# Side-chain swaps in a minibinder against CutA

The target was the divalent-cation tolerance protein CutA from a Flavobacteriales bacterium.

Target sequence: MIHITFQTRTEEAAEKLAGHLMEKHLLLFPTIDTDHEELTWAGGAIERNRQLLLQGMSKALLYRELESEAYALLGEDLVRMHAVPVVSMDPHAQQVLLEQTAKV

Starting binder sequence: NNRPSVIVDLLFHFKSLGKDVSAVLKVDITSSDIVRKQAKEFLKKYGKDPKIAKIFKRIIDIIADAIDNGKSPEFVLAMFNDLIDFLAEQ

Co-folded model of the target and the binder:
């Protein structure tokens, strides 16, 4: 089980990716955080760059497909993505994830 | 290879040809070659059901490729846990 994060340049890109991944059964429990700012160092000063976080749950076995689909759909509108292993999840949500994500 | 090894015993419970099977896979999750070798030995003992053998082979290839692509031992272990869960539900 993994928790996956996609950083997008626009809310439209995040919503498009969420819809696509849900339709393909690659992502469950999607959320979009609109209050995210990345700090970069540019010209000797802090620059604030608004980004959107699309987050959700999936199988670790699906990560390569999730990455491939996200970059194919969004290209440069995808800033980056990452996943972390989930060490524990409630039994009901774990069963939903096992049953409702795409088969490998 | 001078990498530290991470050796785990993975316990599988699944139905094979209508019978309950309990089996152990011992692997170094940092070595795709060892994962593939130990998976072959596992299938010799426990892979008599063709549906189980096909699923196991396919997922082991995904896991071994993930090791080759630099996924962390923690990520590889999460992939193995998904395999355990998947076989238990078959």
């Amino acid at each position: 089980m993994i928790h996956i994060t996609f950083q997008t340049r626009t809310e439209e890109a995040a919503e498009k990716l969420a819809g696509h991944l849900m339709e393909k059964h690659l992502l469950l429990f999607p959320t979009i955080d609109t209050d995210h700012e990345e700090l970069t160092w540019a010209g000797g000063a802090i620059e604030r760059n608004r980004q959107l976080l699309l987050q959700g749950m999936s199988k670790a076995l699906l990560y390569r497909e999730l990455e491939s689909e996200a970059y194919a759909l969004l290209g440069e509108d995808l800033v980056r993505m990452h996943a972390v292993p989930v060490v524990s999840m409630d039994p009901h949500a774990q069963q939903v994830l096992l049953e409702q994500t795409a088969k490998v | 290879n001078n990498r530290p090894s991470v050796i785990v015993d993975l316990l599988f419970h699944f139905k094979s040809l209508g019978k309950d099977v309990s089996a152990v896979l011992k692997v170094d999750i940092t070595s795709s070659d060892i994962v593939r070798k130990q998976a072959k030995e596992f299938l010799k003992k426990y892979g008599k059901d063709p549906k189980i053998a096909k699923i196991f082979k396919r997922i082991i290839d995904i896991i071994a490729d993930a090791i080759d692509n630099g996924k962390s031992p923690e990520f590889v272990l999460a992939m193995f846990n998904d395999l355990i869960d998947f076989l238990a539900e078959q």

All structures and outcomes here were computed rather than measured, with each effect judged by comparing how well the predicted interfaces scored.

## Step 1: I59A

Binder I59, in helix 2, rested against target L61. Shortening it to alanine was predicted to strengthen binding, and this variant became the incumbent, the design on which further swaps were made.

A59 still reached target L61, and binder I62 now joined it there. Binder D85 gained a hydrogen bond to target Q94, while binder D82 lost one to the L61 backbone. The smaller side chain may have let the target leucine settle more comfortably against the helix.

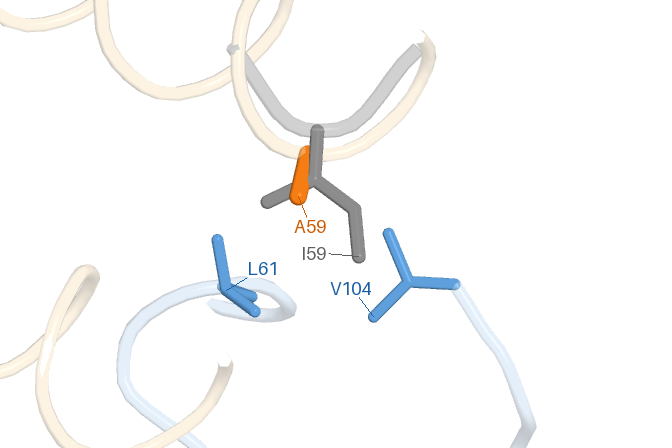
I59A beside target L61 and V104, with the old side chain in gray, the new one in orange and target residues in blue. Here and below, any dashes link polar atoms that lie close in one sampled model; the text goes by what most predictions agree on, which may be fewer bonds.

## Step 2: I62M

Methionine replaced binder I62, which lay in helix 2 against target L61 and V104. Predicted affinity was lower, so isoleucine stayed.

M62 kept the contact with target V104 but lost L61. In this setting, a compact, branched side chain perhaps fitted between the two better than a flexible one.

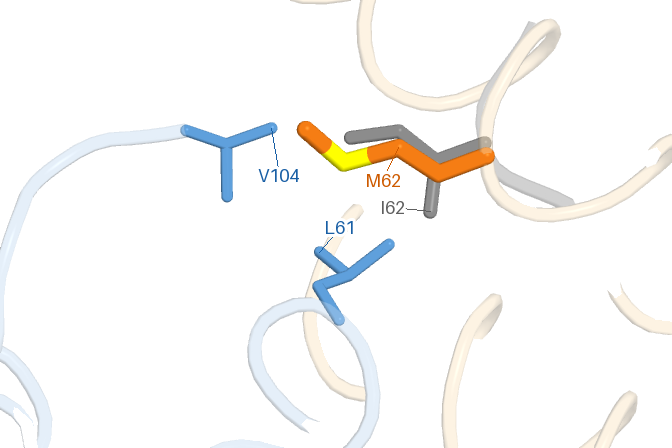
I62M with target L61 and V104.

## Step 3: E89N

In helix 3, binder E89 hydrogen-bonded to target Q95, leaned on L98 and sat near the like charge of E99. Swapping it for asparagine left predicted affinity about the same, and the incumbent stood.

N89 retained only the target L98 contact, while binder D82 regained its bond to the target L61 backbone. Relief from charge repulsion may have offset the lost bond to Q95.

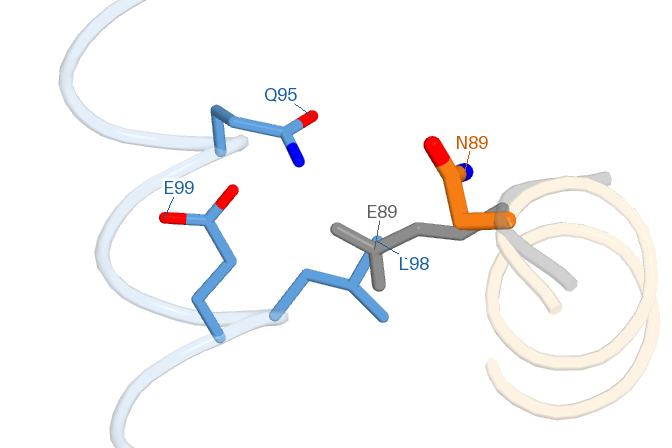
E89N near target Q95, L98 and E99.

## Step 4: R58K

Binder R58 in helix 2, which touched the target's C-terminal V104, became lysine. The two designs were roughly level by the score, and arginine was retained.

K58 also touched target V104 and hydrogen-bonded to its backbone, and the bond from binder D82 to target L61 returned. Either long, positive side chain seemed to suit this spot.

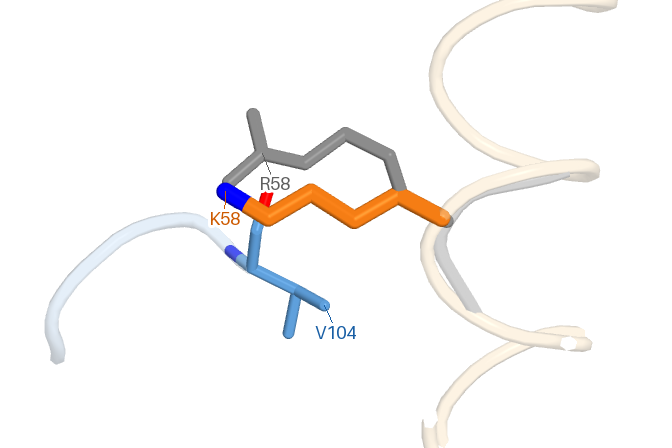
R58K next to target V104.

## Step 5: A78F

Binder A78 in helix 3 only grazed target M1, A60 and P85. Phenylalanine here was predicted to weaken binding greatly and was discarded.

The binder could no longer be placed on the target with confidence. The light contacts of alanine probably marked a narrow gap, with too little room for an aromatic ring.

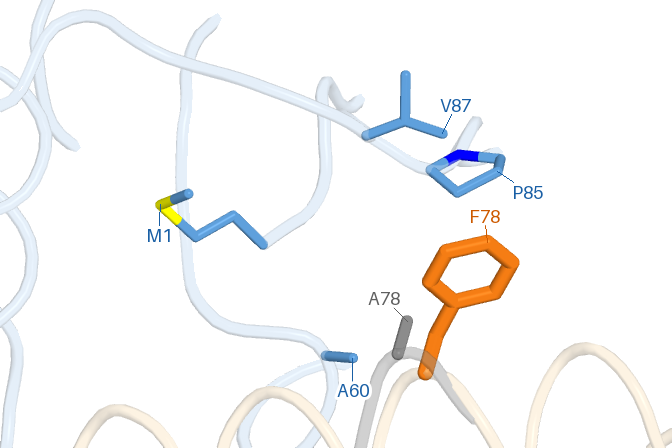
A78F among target M1, A60, P85 and V87.

## Step 6: A59I/E74W

This step restored isoleucine at binder A59, against target L61, and put tryptophan at E74, a helix 3 residue just brushing target P85. The pair was inferior by the score and was dropped.

I59 touched target L61 and V104, while W74 still hardly met P85. Binder I62, F75 and F86 lost their contacts with target L61, I2 and K103, respectively. Step 1 suggests that isoleucine was at least partly responsible, but the effect of tryptophan was not isolated.

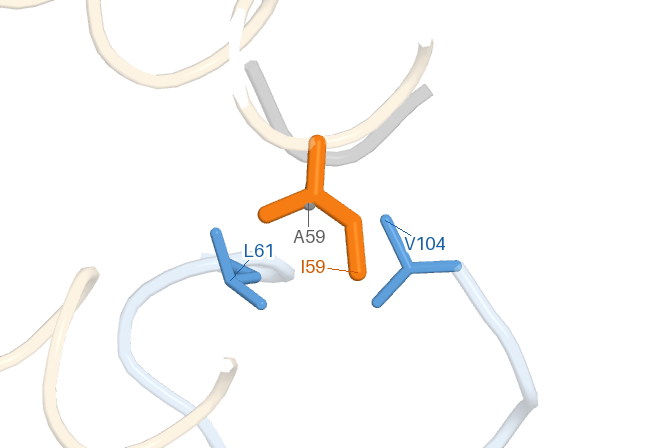
A59I with target L61 and V104.

## Step 7: K71H/D82L

Binder K71, in the loop before helix 3, lay against target Y63. Binder D82, within that helix, hydrogen-bonded to the backbone of target M1 and A60 and touched K59 and L61. With histidine and leucine in their respective places, predicted affinity was far lower, and neither was kept.

No reliable binding arrangement emerged. A leucine side chain cannot form hydrogen bonds, so leaving those target backbone groups without a partner is a likely cause, although K71H may have contributed.

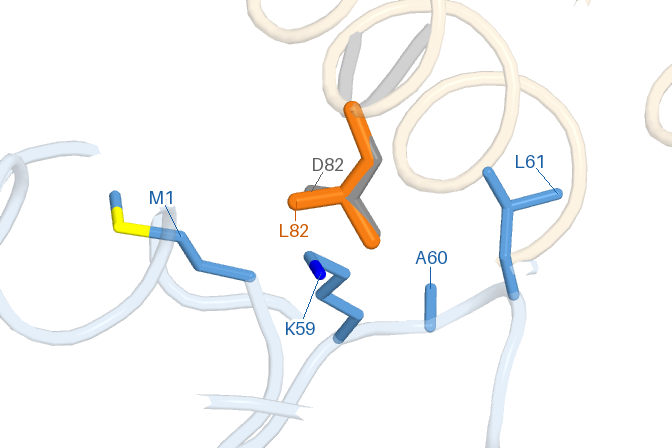
D82L laid onto the earlier design's pose, with target M1, K59, A60 and L61.

## Step 8: K71V

Binder K71, the neighbor of target Y63, was next changed alone to valine. Predicted binding was essentially unchanged, so the incumbent remained.

V71 made no consistent contact with the target, while binder F75 picked up target A83. The lysine contact appeared dispensable, which points further toward D82L as the trouble in step 7.

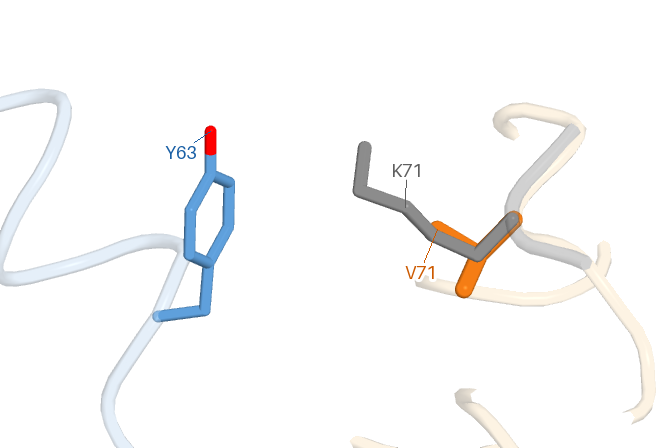
K71V beside target Y63.

## Step 9: M79S

Serine took the place of binder M79, which extended from helix 3 over target A60 and L61. This was predicted to diminish binding sharply, and methionine stayed.

S79 touched target L61 but not A60, and binder F75 lost target I2. A short, polar side chain presumably left this hydrophobic patch poorly covered.

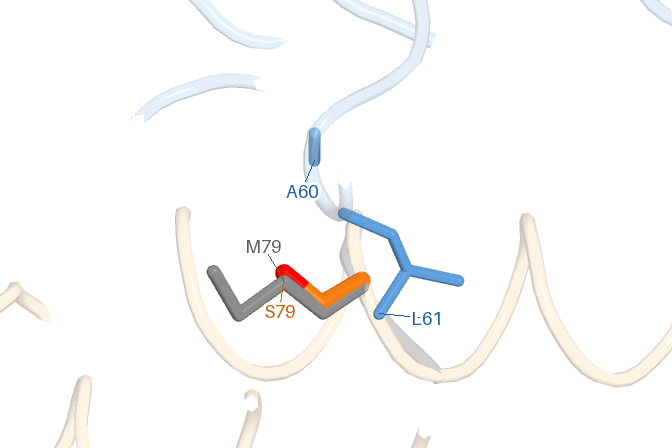
M79S with target A60 and L61.

## Step 10: D65Y/F75V

Binder D65 in helix 2, in marginal contact with target R64, became tyrosine. Binder F75 in helix 3, nestled against target I2, A60 and Y63, became valine. The result was far inferior by the score and was set aside.

The predicted placement was too uncertain to read contacts from. Valine probably could not span the surface that the phenyl ring had covered, though neither swap was tested alone.

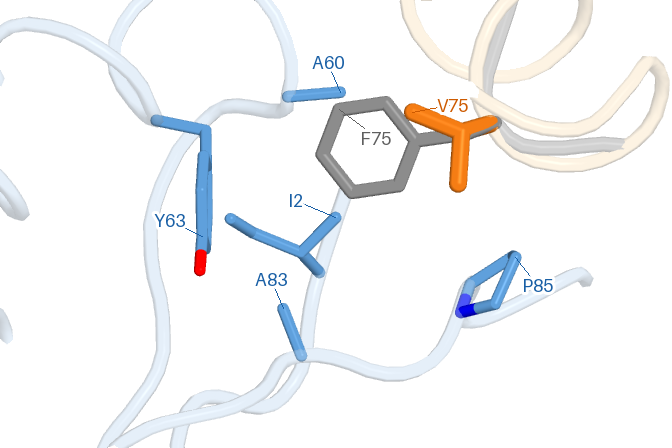
F75V among target I2, A60, Y63, A83 and P85.

## Step 11: E74I/M79V

Isoleucine replaced binder E74, at the edge of target P85, and valine replaced binder M79, over target A60 and L61. Together they were predicted to weaken binding severely, leaving the incumbent in place.

Again there was no trustworthy model of the complex. Read with step 9, this hints that position 79 needs reach as well as hydrophobicity. Adding two beta-branched residues could also have destabilized helix 3.

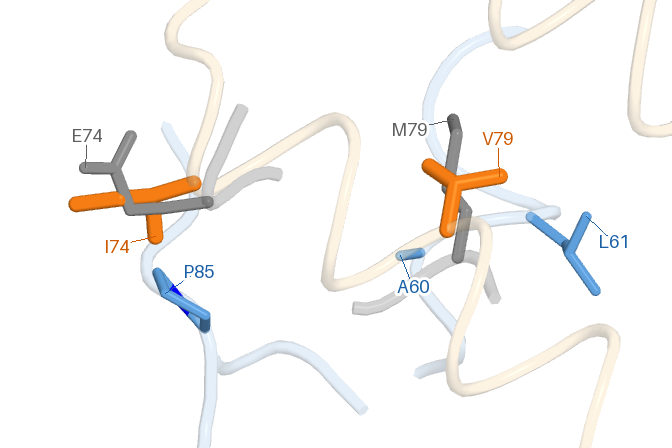
E74I/M79V with target A60, L61 and P85.

## Step 12: A59M/D82W

Binder A59, against target L61, became methionine, while binder D82, bonded to the backbone of target M1 and A60, became tryptophan. Predicted affinity was much lower, and the pair was rejected.

The binder found no convincing position on the target. A bulky indole is an unlikely substitute for a small carboxylate, and methionine may have added crowding around target L61.

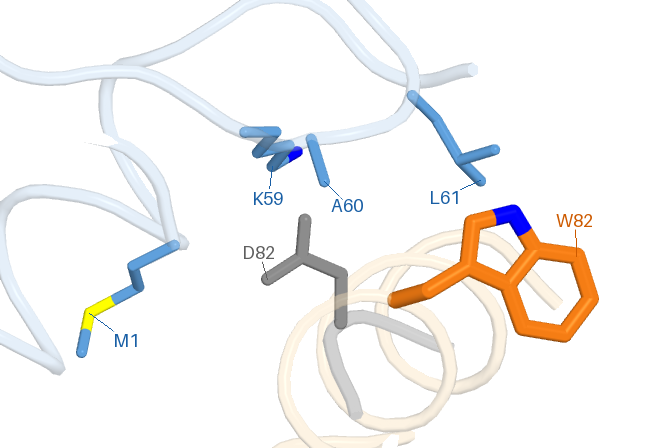
D82W near target M1, K59, A60 and L61.

## Step 13: I62L/K71W

Leucine went in for binder I62, which touched target L61 and V104, and tryptophan for binder K71, beside target Y63. The variant scored about even with the incumbent and was not adopted.

L62 kept only target L61, W71 lay against target Y63 and R64, and binder F75 gained target A83. The swaps may each have been neutral, or a gain and a loss may have canceled.

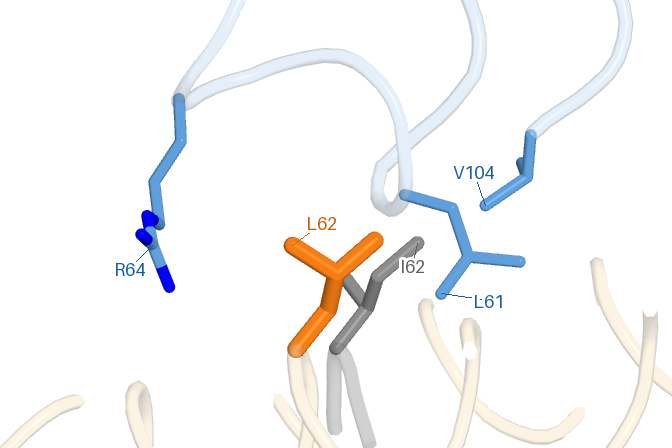
I62L with target L61, R64 and V104.

## Step 14: A78S

Binder A78, lightly touching target M1, A60 and P85, gained a hydroxyl by becoming serine. The swap was predicted to diminish binding, so alanine remained.

S78 did form a hydrogen bond to the target M1 backbone, but that may not have repaid the cost of stripping water from the hydroxyl and fitting it into a tight space. Alanine outscored both larger residues tried here.

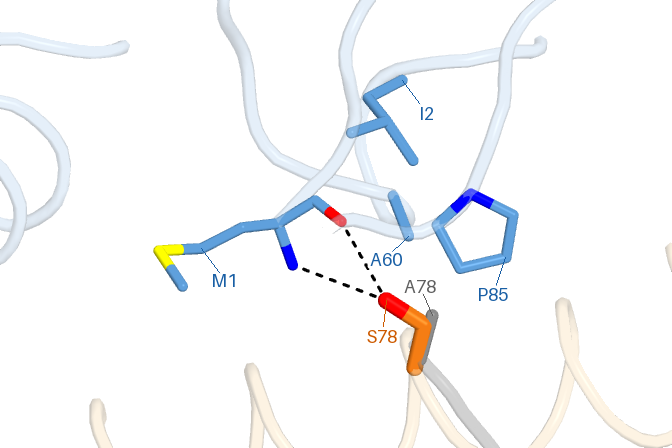
A78S among target M1, I2, A60 and P85.

## Step 15: A59L/D82W

This step paired leucine at binder A59, next to target L61, with tryptophan at binder D82, the partner of the target M1 and A60 backbone. By the score it was greatly inferior, and it went no further.

No dependable pose was predicted. Every variant lacking D82 behaved this way, which suggests that the aspartate is an anchor, although it was never changed alone.

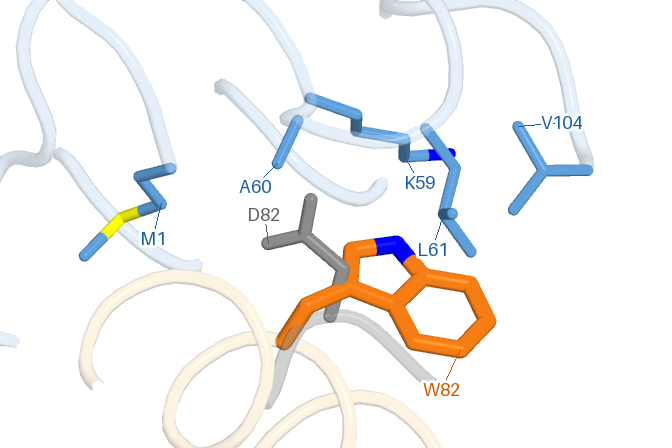
D82W with target M1, K59, A60, L61 and V104.

## Step 16: I62Q/D65W

In helix 2, binder I62, against target L61 and V104, became glutamine, and binder D65, scarcely touching target R64, became tryptophan. The combination was predicted to boost binding and joined I59A in a new incumbent.

Q62 contacted target R64, W65 lay against target Y63 and R64, and binder D82 recovered its bond to the target L61 backbone. An indole offers a broad face to tyrosine and arginine, which could explain the gain, but the credit belongs to the pair.

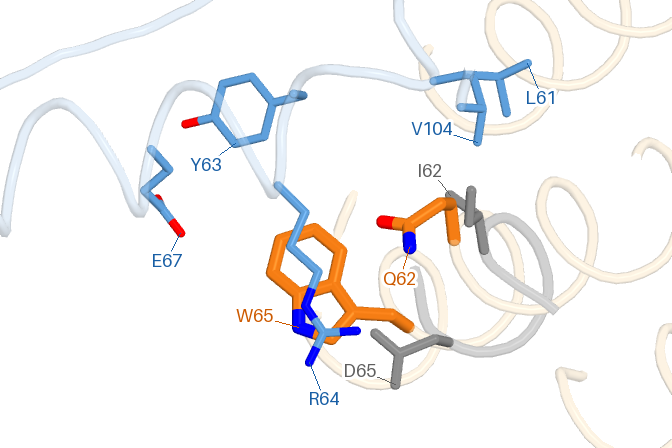
I62Q/D65W with target L61, Y63, R64, E67 and V104.

## Step 17: E89M

In the new incumbent, binder E89 only skimmed target Q95 and L98. With methionine there, predicted affinity was higher, and the swap was carried forward.

M89 rested against target L98 and E99, although binder D82 lost its bond to target L61 and binder D85 lost contact with L98. Methionine probably helped by removing a negative charge near target E99 while adding nonpolar reach. Asparagine, which offered only the charge removal, had made little difference in the earlier background.

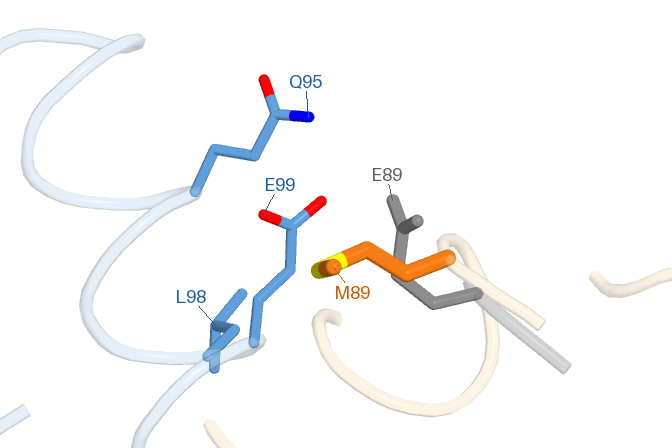
E89M near target Q95, L98 and E99.

## Step 18: A59M/F86Y

Binder A59, on target L61, became methionine, and binder F86 in helix 3, faintly touching target L98, became tyrosine. These swaps were predicted to weaken binding substantially and were not kept.

M59 touched target L61 and V104, while Y86 only brushed target K103. Those contacts do not explain so large a drop. It fits the pattern of larger residues faring poorly at position 59, but tyrosine could share the blame.

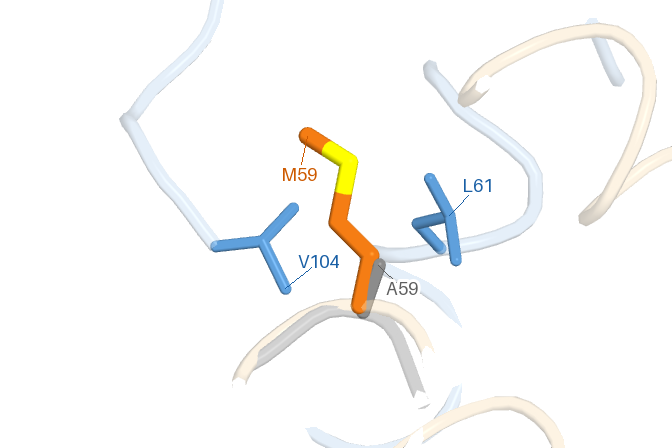
A59M beside target L61 and V104.

## Step 19: Q62M

Binder Q62, by now in only slight contact with target L61, R64 and V104, was changed to methionine. Predicted affinity was far lower, so glutamine stayed.

M62 lay against target R64, and the contacts offer no clear reason for the loss. Methionine had also been unfavorable here in step 2, so hydrophobicity alone did not seem to satisfy this position.

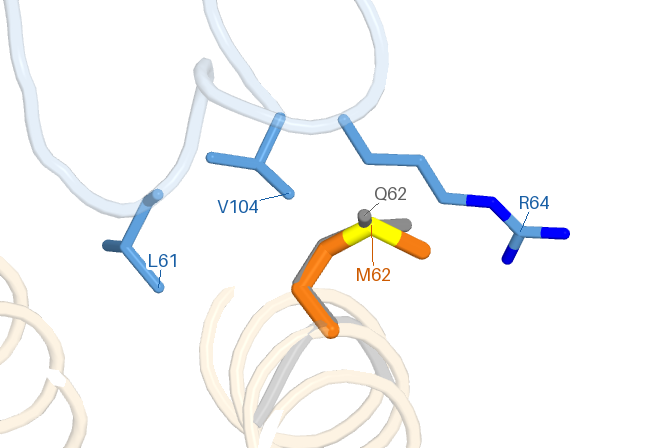
Q62M with target L61, R64 and V104.

## The best design and what CutA wants from a binder

The best design was I59A/I62Q/D65W/E89M, from step 17, with a far higher predicted affinity than the start and a confidently modelled interface.

Final binder sequence: NNRPSVIVDLLFHFKSLGKDVSAVLKVDITSSDIVRKQAKEFLKKYGKDPKIAKIFKRAIDQIAWAIDNGKSPEFVLAMFNDLIDFLAMQ

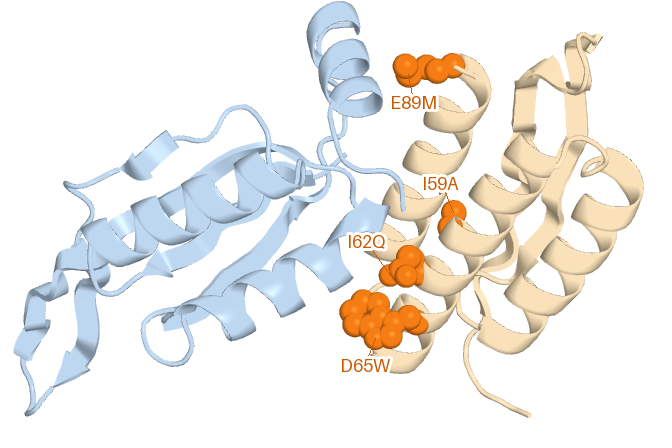
The whole final complex, with the target in pale blue, the binder in pale orange and side chains that differ from the start as orange spheres.

The predictions favor a core built on binder helix 3: an aspartate at 82 to hydrogen-bond with the backbone of target M1 and A60, a long hydrophobic residue at 79 over target A60 and L61, and an aromatic ring at 75 against target I2 and Y63. The evidence for 75 and 82 comes only from paired swaps. Beside this core, they favor alanine at binder positions 59 and 78.

Toward the edges, they favor binder Q62 and W65 together, with the tryptophan against target Y63 and R64, and binder M89 against target L98 and E99. Binder position 58 tolerated lysine, and 71 tolerated valine. The changes to avoid in the binder, by these predictions, are extra bulk at 59 or 78, methionine at 62, short side chains at 75 or 79, and hydrophobic replacements for D82.